User: The target is a bacterial DinB family protein: MFTSQDLLRYHELAHEGLGRMMEHVLTLPQEKFRQQLEGFAAPSVRAQLCHMLDVEAFWVKAIQGGGLDHDWEHAEDLQKPPELEAYRLEVAAATRRWLESESDEALNSEREVNDNGWFNSGVPAEMLLHLMTHAYHHKGQIAAMCRQLGHPAPMTDMVWIGLQIGEGEERQ

The starting design is a 69-residue minibinder: MERRRVPMSFLFYLHKYQSLAKRLIDNGGNMSPEELEKLIQRMEKTLEILEIIEEFMDNGGIDKLYDLV

Where does it sit?

Expert: The binder's N-terminal loop runs along the target's Gly117 and Phe119. Its first helix covers the target's Phe58, Trp59, Trp72 and Trp118, and both helices reach an acidic patch around Glu73. All structures and binding outcomes here are computed, not measured. Each variant is compared with the template, the best design so far.

User: Binder Arg3 forms a salt bridge with target Glu112, and Gln18 hydrogen-bonds to target Asp115. What does R3L/Q18M do?

Expert: Predicted affinity falls. Leu3 rests against the target's Gly117 and Phe119, while Met18 finds no steady partner. Neither nonpolar side chain can pair with a carboxylate, so either lost interaction could be responsible.

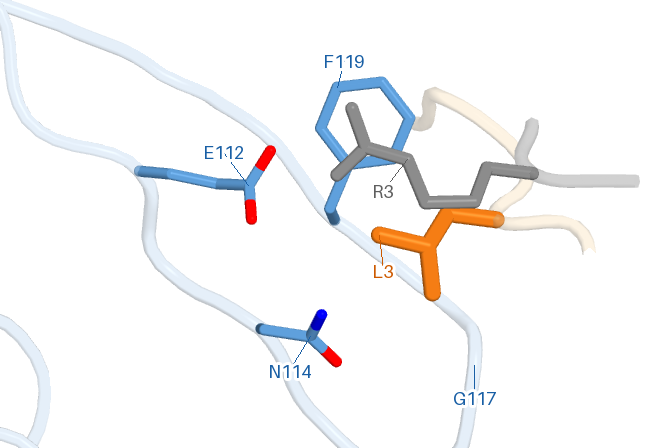
R3L near target Glu112 and Phe119, with the old side chain gray, the new one orange and target residues blue. Only one of the repeated predictions is pictured each time, with dashes for its possible hydrogen bonds; the text follows the consensus of the predictions, so the two can differ.

User: Binder Leu20, in the first helix, only grazes target Glu73. What about L20P?

Expert: The variant is a poorer predicted binder. Pro20 grazes the same residue, but contacts shift elsewhere, and binder Gln18 loses its bond to target Asp115. Proline lacks a backbone NH and probably distorts the helix.

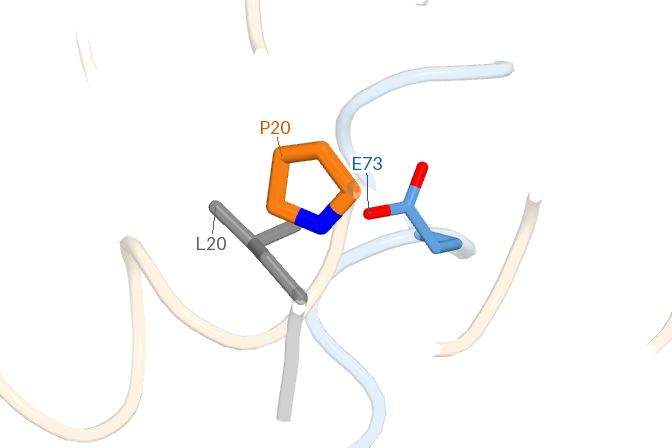
L20P beside target Glu73.

User: Binder Leu11 nestles among the target's Trp59, Val113, Trp118, Phe119 and Asn120, while Val69 has no steady contact. And L11E/V69Y?

Expert: It is inferior by the score. Glu11 keeps only target Trp59, and Tyr69 makes no lasting contact. A charge in this hydrophobic pocket is the likelier cause, though the mutations are not separated.

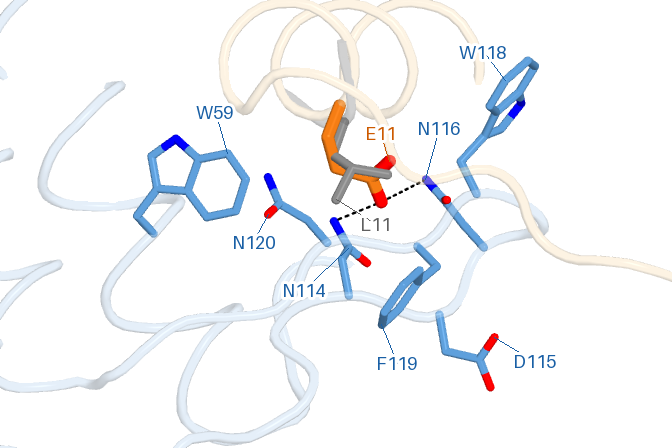
L11E near target Trp59, Trp118 and Phe119.

User: Binder Ser19 touches target Trp72. How does S19F fare?

Expert: Predicted affinity rises, and this becomes the template. Phe19 spreads across the target's Asp71, Trp72 and Glu73, plausibly covering surface that serine is too small to reach.

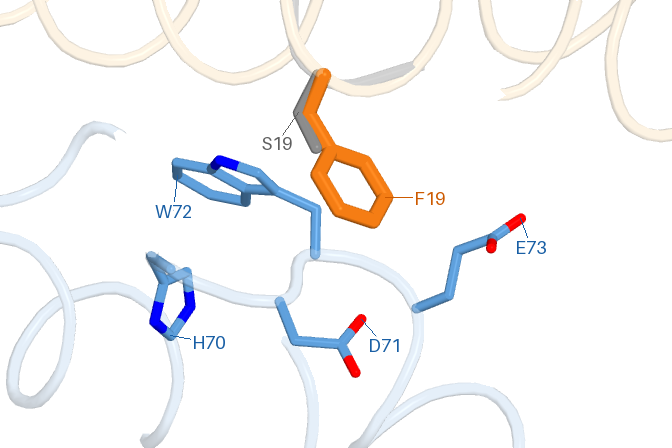
S19F with target Asp71, Trp72 and Glu73.

User: Binder His15 lies against the target's Phe58, Leu68 and Asp115. What happens with H15F?

Expert: This is a better predicted binder and is carried forward. Phe15 keeps those neighbors and adds the target's Gly67 and Val113. A larger, less polar ring seems to suit this mostly hydrophobic pocket.

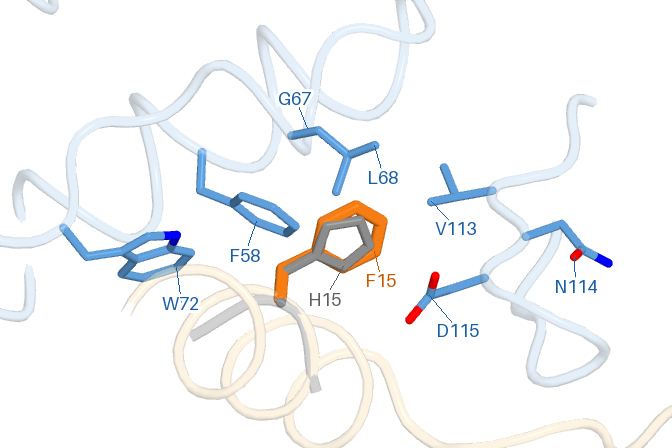
H15F among target Phe58, Leu68 and Val113.

User: Binder Phe19 covers target Asp71 through Glu73, and the backbone of binder Val69 now hydrogen-bonds to the target's His51, His134 and His138. What about F19Y/V69H?

Expert: The pair is superior by the score, so both join the template. Tyr19 also reaches target His70 and hydrogen-bonds to Asp71, while His69 has no steady partner. Tyrosine's hydroxyl is a plausible explanation, but neither mutation is tested alone.

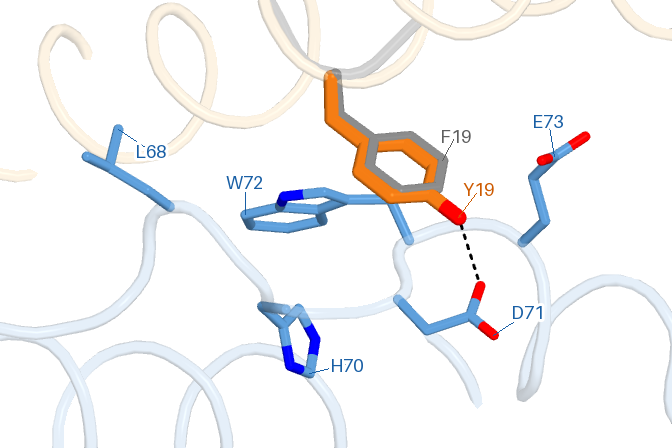
F19Y with target His70, Asp71 and Trp72.

User: Back to binder Leu11, in its pocket by target Trp59 and Trp118. What does L11I do?

Expert: Predicted affinity is about the same, so leucine stays. Ile11 gains the target's Phe58 but loses Val113 and Asn120. The pocket apparently accepts either hydrophobic shape.

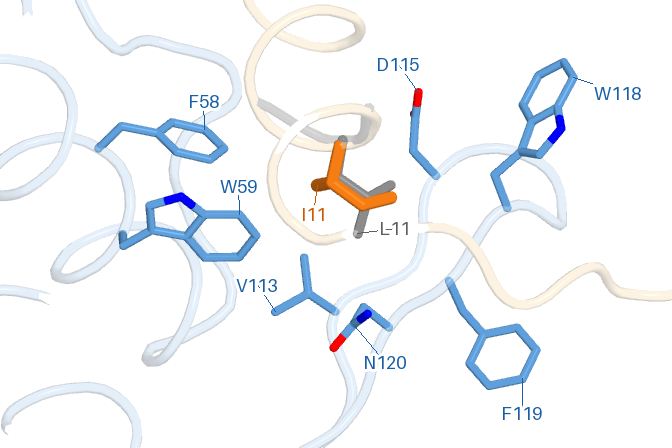
L11I near target Phe58, Trp59 and Trp118.

User: Binder Arg4 makes backbone hydrogen bonds with the target's Gly117 and Phe119. How about R4L?

Expert: The score is essentially level, and the template stands. Leu4 keeps both bonds and leans on target Trp118. Main-chain pairing probably matters more here than the side chain.

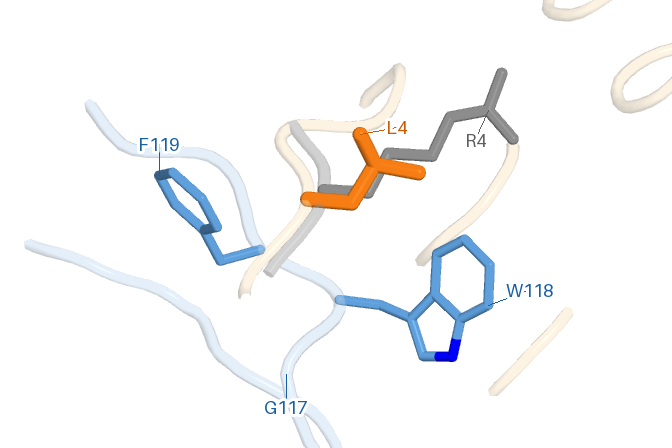
R4L beside target Gly117, Trp118 and Phe119.

User: And R4Y, at that same backbone-paired arginine?

Expert: Predicted binding is again comparable, so Arg4 remains. Tyr4 preserves the pairing and touches target Trp118, an added contact that seems to count for little.

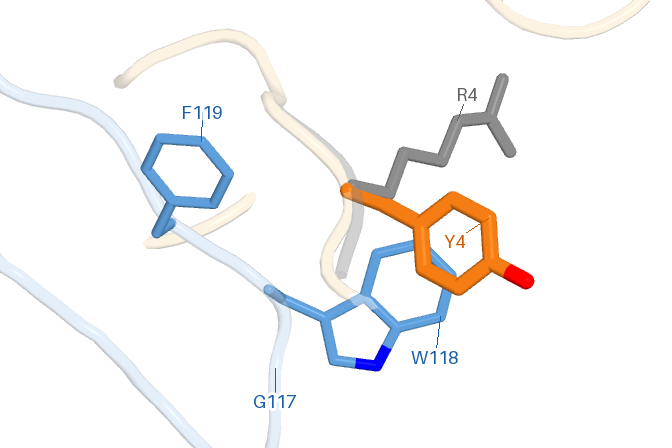
R4Y alongside target Gly117, Trp118 and Phe119.

User: Binder Phe12 sits among the target's Asp54, Val55, Phe58, Trp59 and Trp72. What comes of F12H?

Expert: The result is a poorer predicted binder. His12 hydrogen-bonds to target Trp59 but loses Asp54 and Phe58. The new bond probably cannot repay the lost packing in such an aromatic pocket.

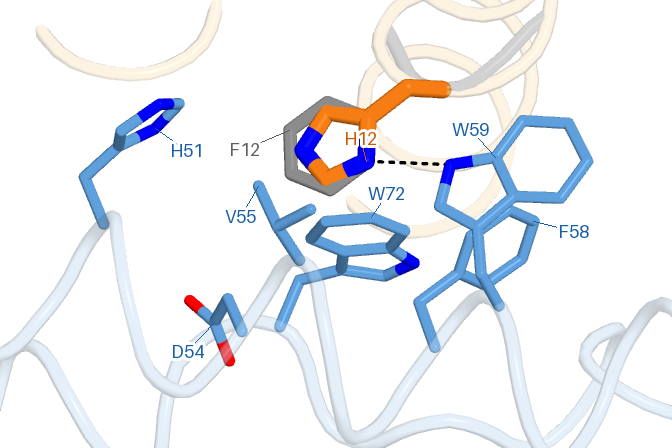
F12H among target Phe58, Trp59 and Trp72.

User: Binder Glu2 just brushes target Gly117. What about E2Y?

Expert: Predicted affinity holds roughly steady, and the mutation is not kept. Tyr2 is equally peripheral, so its ring likely has little to work with.

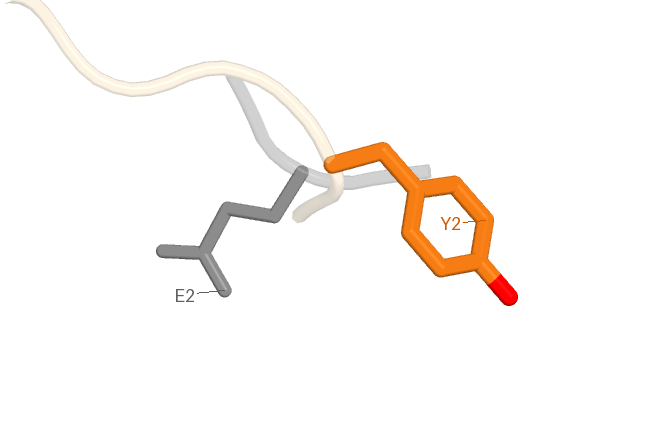
E2Y, with no target residue close enough to be drawn.

User: Binder Arg5 lies on target Phe119 and hydrogen-bonds to Asn120 and Ser121, while binder Tyr19 spans target His70 through Glu73. What does R5E/Y19S do?

Expert: Predicted affinity falls sharply. Glu5 keeps Phe119 but loses those hydrogen bonds, and Ser19 only skims the target. Removing the ring probably hurts, given the earlier S19F result, although R5E may contribute too.

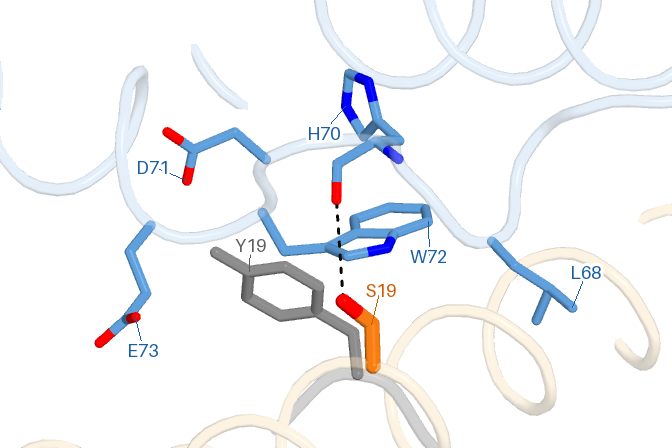
Y19S near target His70, Asp71 and Trp72.

User: Binder Lys16 rests on target Trp72 and forms a salt bridge with Glu76. And K16L?

Expert: By the score, it is inferior. Leu16 retains Trp72 but cannot pair with Glu76, and binder Tyr19 moves its hydrogen bond from target Asp71 to Glu73. Lysine likely fits because it offers both a nonpolar stem and a charged tip.

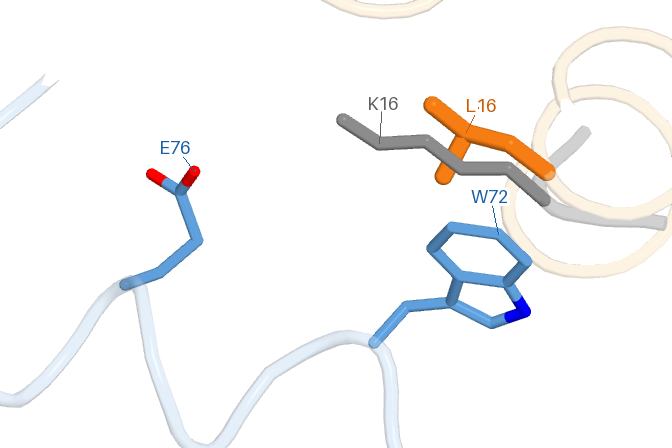
K16L with target Trp72 and Glu76.

User: Binder Phe15 contacts the target's Phe58, Gly67, Leu68, Val113 and Asp115. How does F15Y compare?

Expert: It is about as good a predicted binder, and Phe15 stays. Tyr15 has the same neighbors and gains no hydrogen bond, suggesting that the ring does the work.

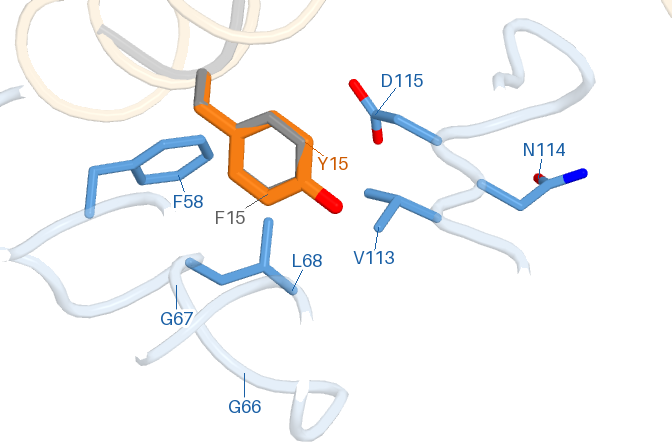
F15Y among target Phe58, Leu68 and Val113.

User: Binder Lys16 pairs with target Glu76, and Tyr19 bonds to target Asp71. What about K16I/Y19H?

Expert: Predicted affinity falls. Ile16 keeps target Trp72 without the salt bridge, while His19 hydrogen-bonds to target Glu73 but loses His70 and Asp71. The missing charge echoes K16L, though the smaller ring could share the blame.

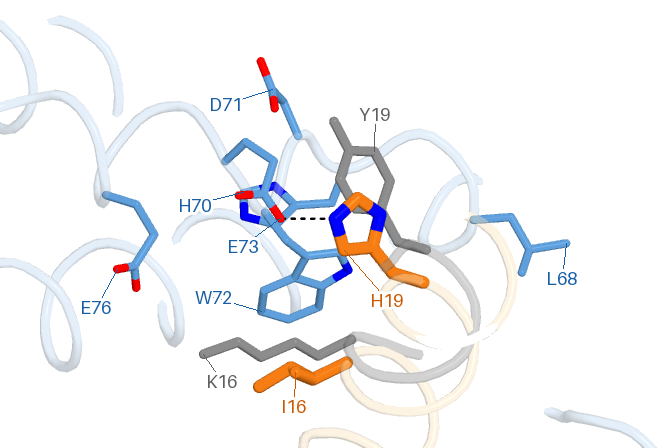
K16I/Y19H near target Asp71, Trp72, Glu73 and Glu76.

User: Which design ranks highest overall?

Expert: The one carrying H15F/S19Y/V69H, a far better predicted binder than the start, with a confidently modelled interface: MERRRVPMSFLFYLFKYQYLAKRLIDNGGNMSPEELEKLIQRMEKTLEILEIIEEFMDNGGIDKLYDLH

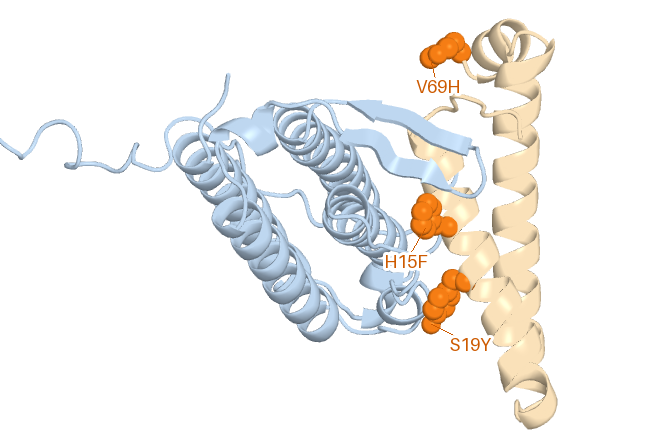
The final complex, with the target pale blue, the binder pale orange and side chains that differ from the start as orange spheres.

User: So what does this target want from a binder?

Expert: The predictions favor a hydrophobic face on the binder's first helix, set against the target's Phe58, Trp59, Trp72 and Trp118. That means leucine or isoleucine at binder position 11, phenylalanine at 12, and phenylalanine or tyrosine at 15. Position 19 favors a large aromatic ring, with tyrosine also able to bond to target Asp71.

Around that core, the modelled interface pairs binder Lys16, Arg23, Lys38 and Arg42 with the target's Glu73, Glu76 and Asp77, though of these only Lys16 is varied. The binder's N-terminal loop holds target Gly117 and Phe119 through its backbone, and positions 2 and 4 tolerate the changes tried.

The predictions argue against proline at binder position 20, histidine at 12 or 15, serine at 19 and an uncharged aliphatic residue at 16. On the weaker evidence of paired mutations, they also disfavor a charge at 11 and replacing the binder's polar Arg3, Arg5 and Gln18.